Student: The site on this bacterial thioredoxin is mostly loop and strand, with nonpolar side chains beside exposed backbone. How does a nanobody cover the greasy parts while satisfying the polar ones?

Tutor: It needs hydrophobic groups that fit, plus hydrogen-bond partners for any backbone it buries. All structures and binding outcomes here are computed, not measured.

Student: These are the sequences, numbered sequentially rather than by an antibody scheme.

Target: MVKQVTDATFASETKNGVVLIDFWAPWCGPCRIQGPILDELAAEMGDKVTIAKVDVDQNPATASKFGIMSIPTLMVKKDDKVVETLVGVHRKEQLASILEKYL

Starting nanobody: QVQLQESGGGLVQAGGSLRLSCAASERIGSFMPMGWFRQGPGKEREFAAAIILSGSSTYYADSVKGRFTISRDNDKNTVYLQMNSLKPDDTAVYYCAAPKRIIAYGNFDVSDFDYWGQGTQVTVSS

In silico complex, binder last:
Amino acid sequence: MVKQVTDATFASETKNGVVLIDFWAPWCGPCRIQGPILDELAAEMGDKVTIAKVDVDQNPATASKFGIMSIPTLMVKKDDKVVETLVGVHRKEQLASILEKYL
Amino acid sequence: QVQLQESGGGLVQAGGSLRLSCAASERIGSFMPMGWFRQGPGKEREFAAAIILSGSSTYYADSVKGRFTISRDNDKNTVYLQMNSLKPDDTAVYYCAAPKRIIAYGNFDVSDFDYWGQGTQVTVSS
Repeated sequence: MVKQVTDATFASETKNGVVLIDFWAPWCGPCRIQGPILDELAAEMGDKVTIAKVDVDQNPATASKFGIMSIPTLMVKKDDKVVETLVGVHRKEQLASILEKYL
Repeated sequence: QVQLQESGGGLVQAGGSLRLSCAASERIGSFMPMGWFRQGPGKEREFAAAIILSGSSTYYADSVKGRFTISRDNDKNTVYLQMNSLKPDDTAVYYCAAPKRIIAYGNFDVSDFDYWGQGTQVTVSS
């Protein structure tokens, strides 16, 4: 299940393990394509990974902290370290392959 | 206010190469999207290339993919467009641009960008 995280919950919800974070906004057409892909990825990978979403309009501190200026941006963290940054829509199979590298 | 200045345009024979530069008047954040647009004779301004993060965060219009390479030097506040295998259809005024706000990736439109240079002419002779 994809978690919605906020400026208040980002640190605690993305601290441990392999985490994929989707920076998005409701007005972003490509973001609306990426969302369902992440729902499927979460269902397939289960507890192996954490998949989170950050609405950049509602959570400007988190967006600013990571310098997000283009969306969707997908960020992979492993044990609280950013290991990948991907801009634009990415296919489920590609994301699964990337996440597997850090498991 | 950010001011952008393009340079490096000129006349070049088909098949040739040019490198465009876009200098910013003040330091721009490392993750500020920077784009190149172009306007050919009698045409509307169209997207050519963008760079968001150094290295792998580049995007190209289909018409220039494989021939143009965008890069940036953050220490010099400069973005480059290396144009290879130039064709007469590449003849245009080339504009450097940057947004003021978060933008959606892909389908980069003129309306997504707020800061513009004055342009540099590239003419590709047959």

Where do they meet?

Tutor: In the binder's CDR3, I103 hydrogen-bonds backbone to backbone with target M69 and I71, as Y105 does with I71, while I102 nestles against target V56, M69 and I71. CDR1 covers target G67 and M69, and CDR2 meets target S70, T85 and V87.

Student: What do the binder mutations R101V, I103L and Y105F do in CDR3?

Tutor: This design is expected to be a much weaker binder. Originally, R101 grazes target M69, I103 touches target S70, and Y105 lies against target V87 and G88. The variant has no reliable pose, so even conservative-looking swaps may disturb the loop.

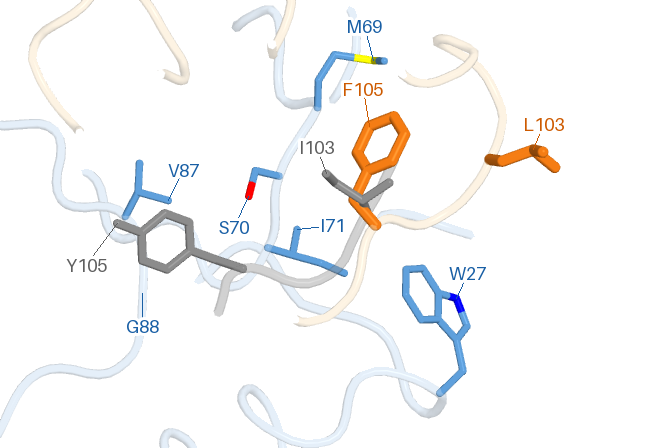
Y105F and I103L, overlaid on the earlier pose near target M69, I71 and V87, with old side chains gray, new ones orange and target residues blue. Each close-up shows one of several predicted models, with close polar atoms joined by dashes; the text goes by what most predictions agree on, which may be fewer bonds.

Student: And P33A in CDR1, with I102P and Y105T?

Tutor: The modelled interface deteriorates sharply. P33 and I102 both rest on target M69 beforehand, but the new design cannot be placed confidently. Smaller side chains may cover too little, and proline also constrains the backbone.

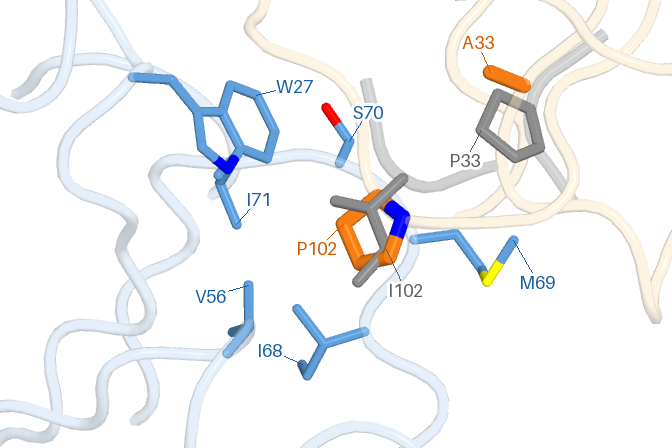
I102P and P33A beside target V56, M69 and I71.

Student: What about K100R, R101D and Y105H?

Tutor: Binding is predicted to be far weaker, with no dependable pose. K100 and R101 only skim target M69, whereas Y105 covers target V87 and G88. Histidine's smaller, more polar ring might suit that surface poorly, though the charge reversal at 101 could also matter.

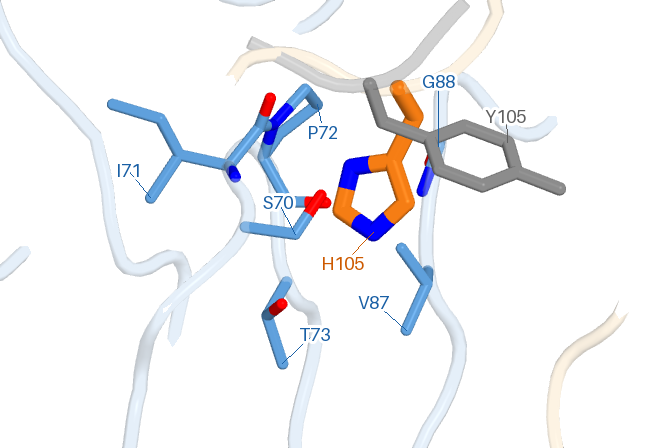
Y105H, overlaid on the earlier pose near target I71, V87 and G88.

Student: How does G29P in CDR1 fare with N107D in CDR3?

Tutor: The pair is expected to help, and this design becomes the current lead. Neither position touches the target consistently, before or after, so contacts don't explain the gain. Proline might stiffen CDR1.

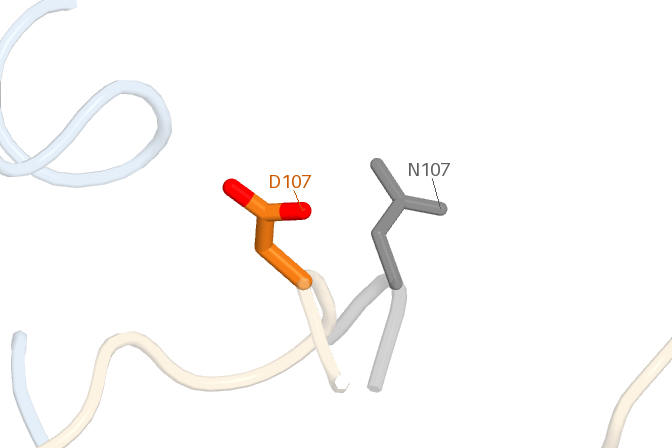
N107D, with no target residue close enough to be drawn.

Student: Suppose we add S57Y in CDR2, with K100F and R101Y.

Tutor: That is expected to hurt badly. In the current lead, S57 brushes target V87, and K100 and R101 brush target M69. With aromatics there, the pose becomes uncertain, perhaps because these margins cannot accommodate the rings.

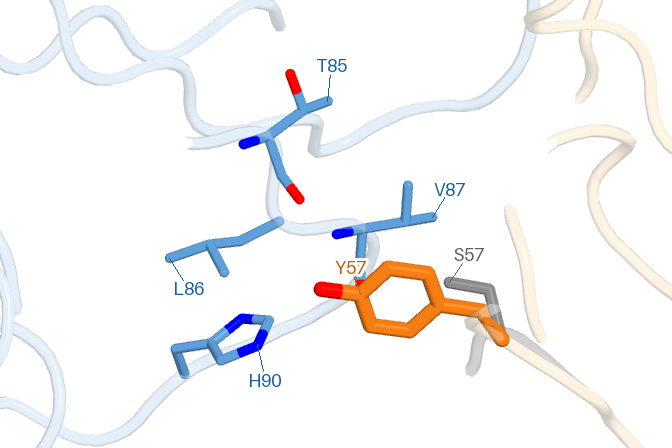
S57Y, overlaid on the earlier pose near target T85, V87 and H90.

Student: And M32A, S57N and F108Y, one in each CDR?

Tutor: The modelled interface improves, giving a new current lead. A32 keeps methionine's contact with target M69, N57 turns a glancing touch into a hydrogen bond with target V87's backbone, and binder F31 reaches target T85. Position 108 still has no stable contact. The amide's bond plausibly contributes, but it isn't tested alone.

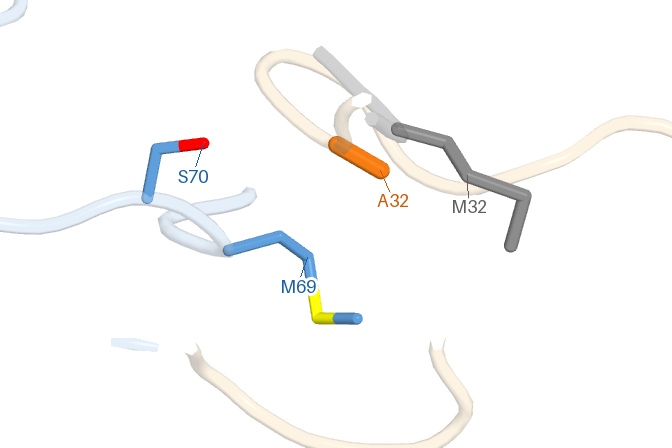
M32A beside target M69 and S70.

Student: What happens with S30Q and I103E?

Tutor: The design is predicted to bind much more weakly and has no trustworthy pose. S30 has no lasting contact to lose, but I103 pairs with the backbone of target M69 and I71. A charge may be costly beside that nonpolar stretch.

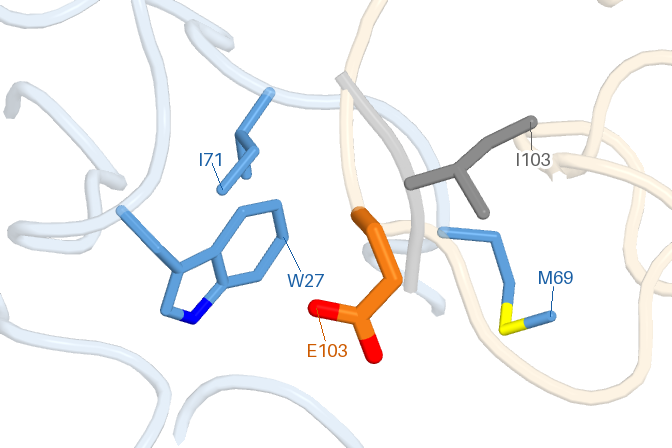
I103E, overlaid on the earlier pose near target W27, M69 and I71.

Student: How about S30A, P33N and I103Y?

Tutor: A far weaker binder is expected. The current lead's P33 lightly touches target M69 and S70, and I103 supplies backbone bonds, but the variant's placement is unreliable. Position 103 may need isoleucine's particular shape, though losing the proline could also contribute.

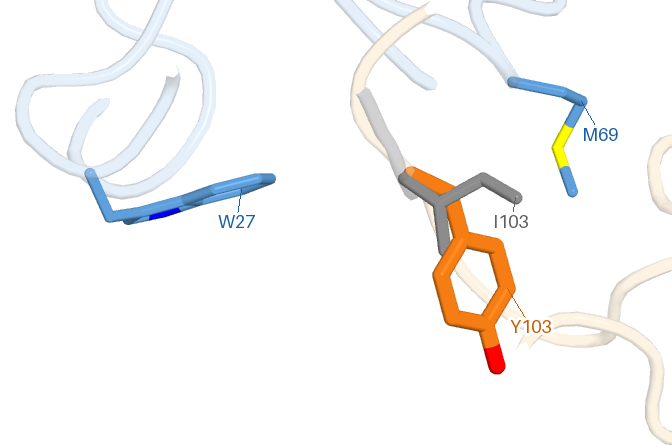
I103Y beside target W27 and M69.

Student: What do I52P, L53Q and N57S do in CDR2?

Tutor: They are predicted to tighten binding, and this becomes the current lead. P52 retains the contact with target V87, and Q53 joins it, where L53 no longer has a steady partner. Binder F31 trades target T85 for M69, and A32's contact with M69 fades. Restoring S57 removes the hydrogen bond to V87, so that bond appears dispensable here. The reshaped loop may simply fit better.

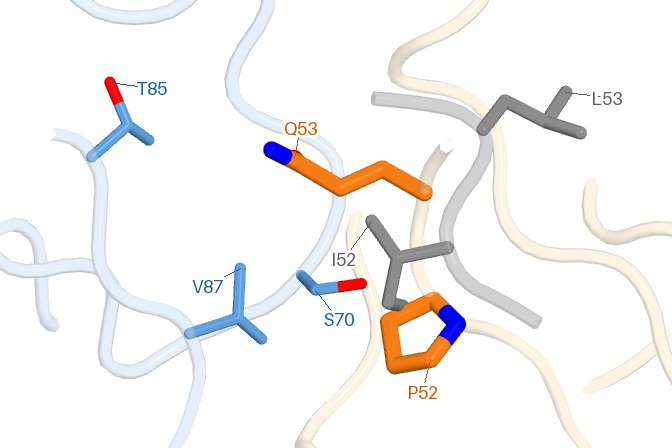
I52P and L53Q beside target S70, T85 and V87.

Student: And the aliphatic set I102V, I103V and Y105L?

Tutor: The modelled interface deteriorates greatly, although the backbone bonds survive. V102 still meets target V56, M69 and I71. L105 touches target S70, I71 and V87 but loses G88, and binder A104 gains target W27. Smaller side chains may fill the same spaces less completely.

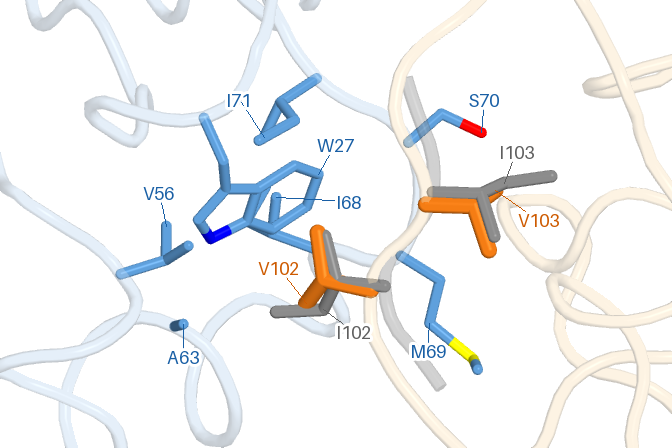
I102V and I103V near target W27, V56, M69 and I71.

Student: What about K100E with Y105D?

Tutor: These are expected to hurt considerably. E100 grazes target M69 as lysine does, and D105 keeps tyrosine's contacts with target I71, V87 and G88. In CDR1, F31 loses target M69, while A32 gains it and P33 gains target S70. I suspect a carboxylate pays heavily to shed water against that uncharged patch.

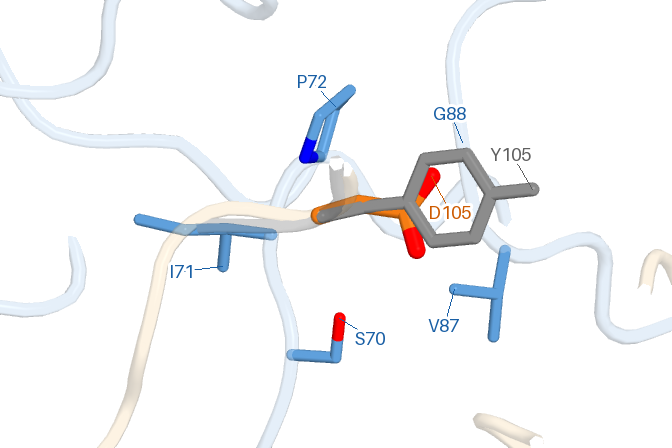
Y105D beside target I71, V87 and G88.

Student: How do F31Y, A32P and I103T fare?

Tutor: Predicted binding weakens greatly. Y31 loses phenylalanine's hold on target G67 and M69, although P32 settles against M69 and binder Q53 hydrogen-bonds to G67's backbone. T103 keeps its backbone bonds, so the cost may lie in its smaller, polar side chain or in the CDR1 changes.

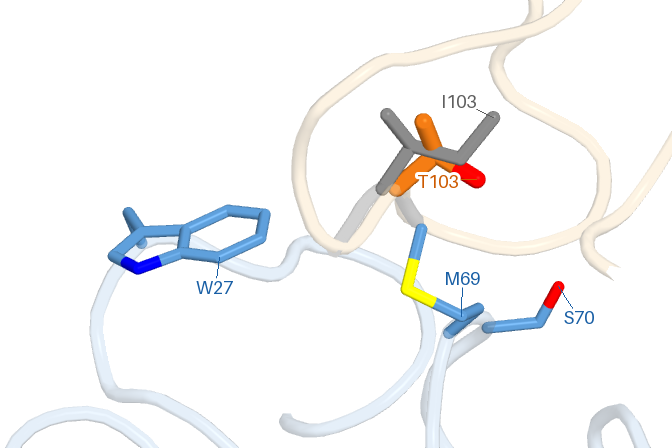
I103T beside target W27, M69 and S70.

Student: And F31N, with D114G in CDR3?

Tutor: This is expected to be a weaker binder. N31 stays against target G67 and hydrogen-bonds to its backbone, but gives up target M69. Position 114 has no persistent contact either way. The new bond may not repay the lost hydrophobic cover.

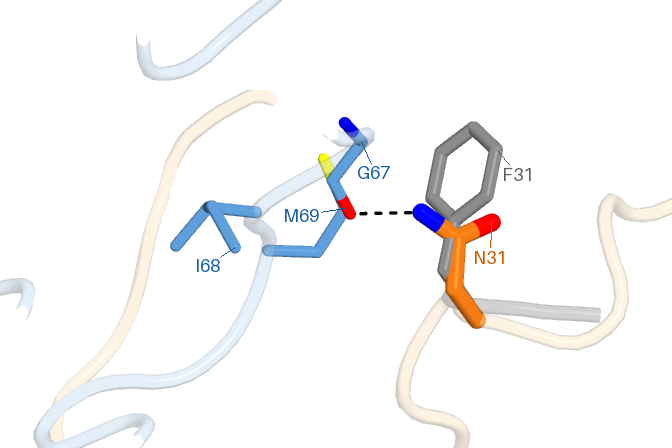
F31N beside target G67, I68 and M69.

Student: What follows from P52S and I102Y?

Tutor: The modelled interface deteriorates severely, and no convincing pose emerges. In the current lead, P52 rests on target V87, and I102 sits among target V56, M69 and I71. Tyrosine may be too large for that hollow, and serine may loosen CDR2.

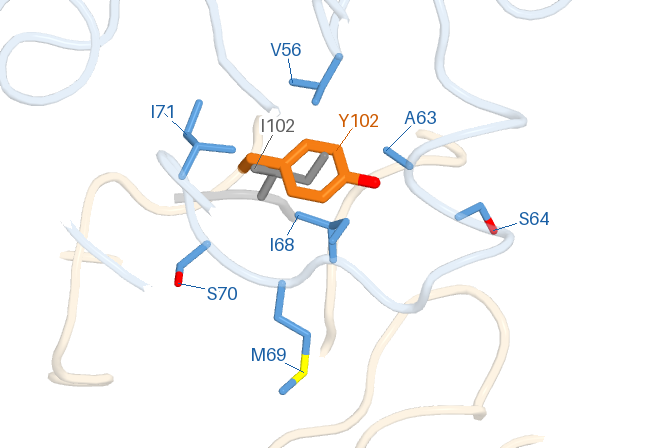
I102Y near target V56, A63, M69 and I71.

Student: How about F31Y, Q53W and S56D?

Tutor: The design is predicted to bind more weakly. Here Y31 preserves the contacts with target G67 and M69. Position 53 shifts from target V87 to T85, D56 loses serine's faint touch on V87, and binder S57 moves against it. The rearranged CDR2 may fit less well, but the cause is unresolved.

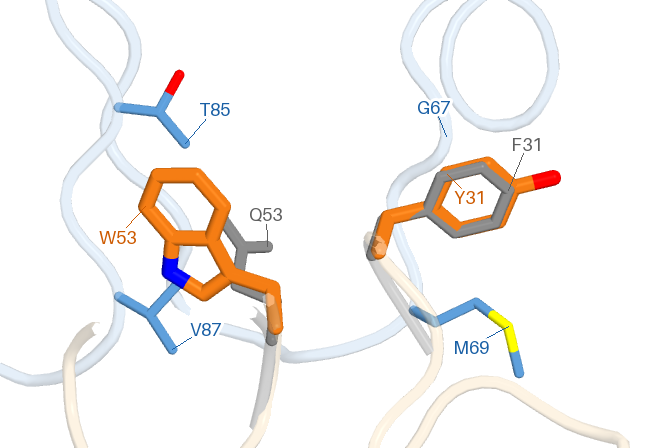
F31Y and Q53W near target G67, M69, T85 and V87.

Student: And F31K, P52D and Y105Q?

Tutor: Together they are expected to hurt a great deal. K31 keeps target G67 and bonds to target F66's backbone, but loses M69. D52 still meets target V87. Q105 keeps target I71 and V87 and hydrogen-bonds to target S70, but leaves G88. Again, added polar bonds seem a poor exchange for nonpolar cover.

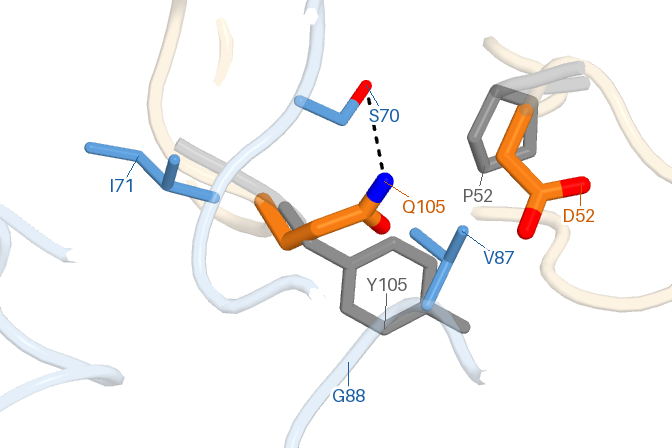
Y105Q and P52D beside target S70, I71, V87 and G88.

Student: What do P52L, P99I and R101K do?

Tutor: The prediction is for much weaker binding, without a credible pose. Beforehand, P52 contacts target V87, while P99 and R101 in CDR3 merely skim target M69. Both proline replacements are hydrophobic, so loop shape may matter more than greasiness.

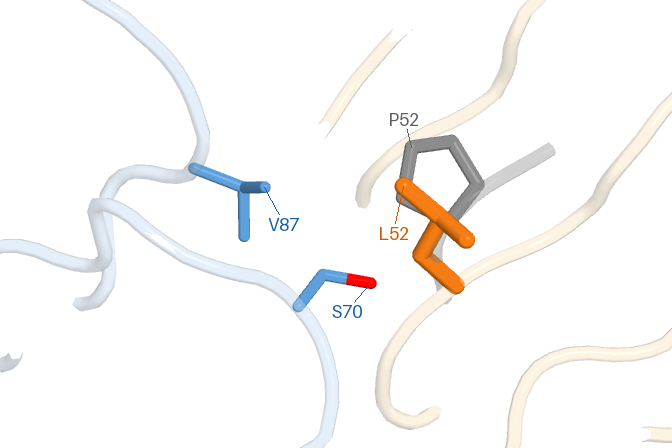
P52L beside target S70 and V87.

Student: And P99L, K100F and I102V?

Tutor: The modelled interface deteriorates substantially. L99 and F100 only graze target M69, like their predecessors. V102 keeps target M69 and I71 but exchanges V56 for W27, suggesting a poorer fit in the hollow, though the other mutations may share the cost.

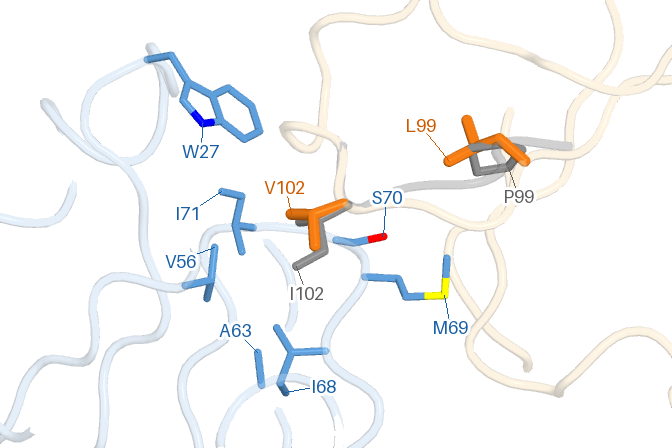
I102V and P99L near target W27, V56, M69 and I71.

Student: Which design is best overall?

Tutor: The current lead, carrying G29P, M32A, I52P, L53Q, N107D and F108Y, with serine restored at 57. Its modelled interface is confident, and it is expected to be a much stronger binder than the start.

Final nanobody: QVQLQESGGGLVQAGGSLRLSCAASERIPSFAPMGWFRQGPGKEREFAAAIPQSGSSTYYADSVKGRFTISRDNDKNTVYLQMNSLKPDDTAVYYCAAPKRIIAYGDYDVSDFDYWGQGTQVTVSS

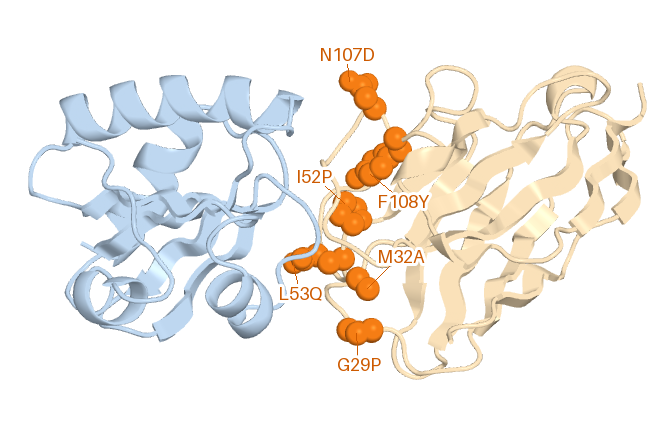
The whole final complex, with the target pale blue, the binder pale orange and side chains that differ from the start as orange spheres.

Student: So what does this target want from a binder?

Tutor: The predictions favor a CDR3 that pairs with the backbone of target M69 and I71, through binder positions 103 and 105. They favor isoleucine at 102 to fill the hollow by target V56, M69 and I71, isoleucine at 103, and tyrosine at 105 over target V87 and G88, with A104 touching target C28. Around this core, they favor binder F31 against target G67 and M69, P33 against M69, and a compact P52 with Q53 against target V87.

They argue against shrinking, charging or reshaping the side chains at binder 102, 103 and 105, adding aromatics at 100 and 101, or trading nonpolar cover for a hydrogen bond. Because every design combines mutations, each single-residue preference remains an inference, but the predicted gains all come from leaving that core intact and adjusting the loops around it.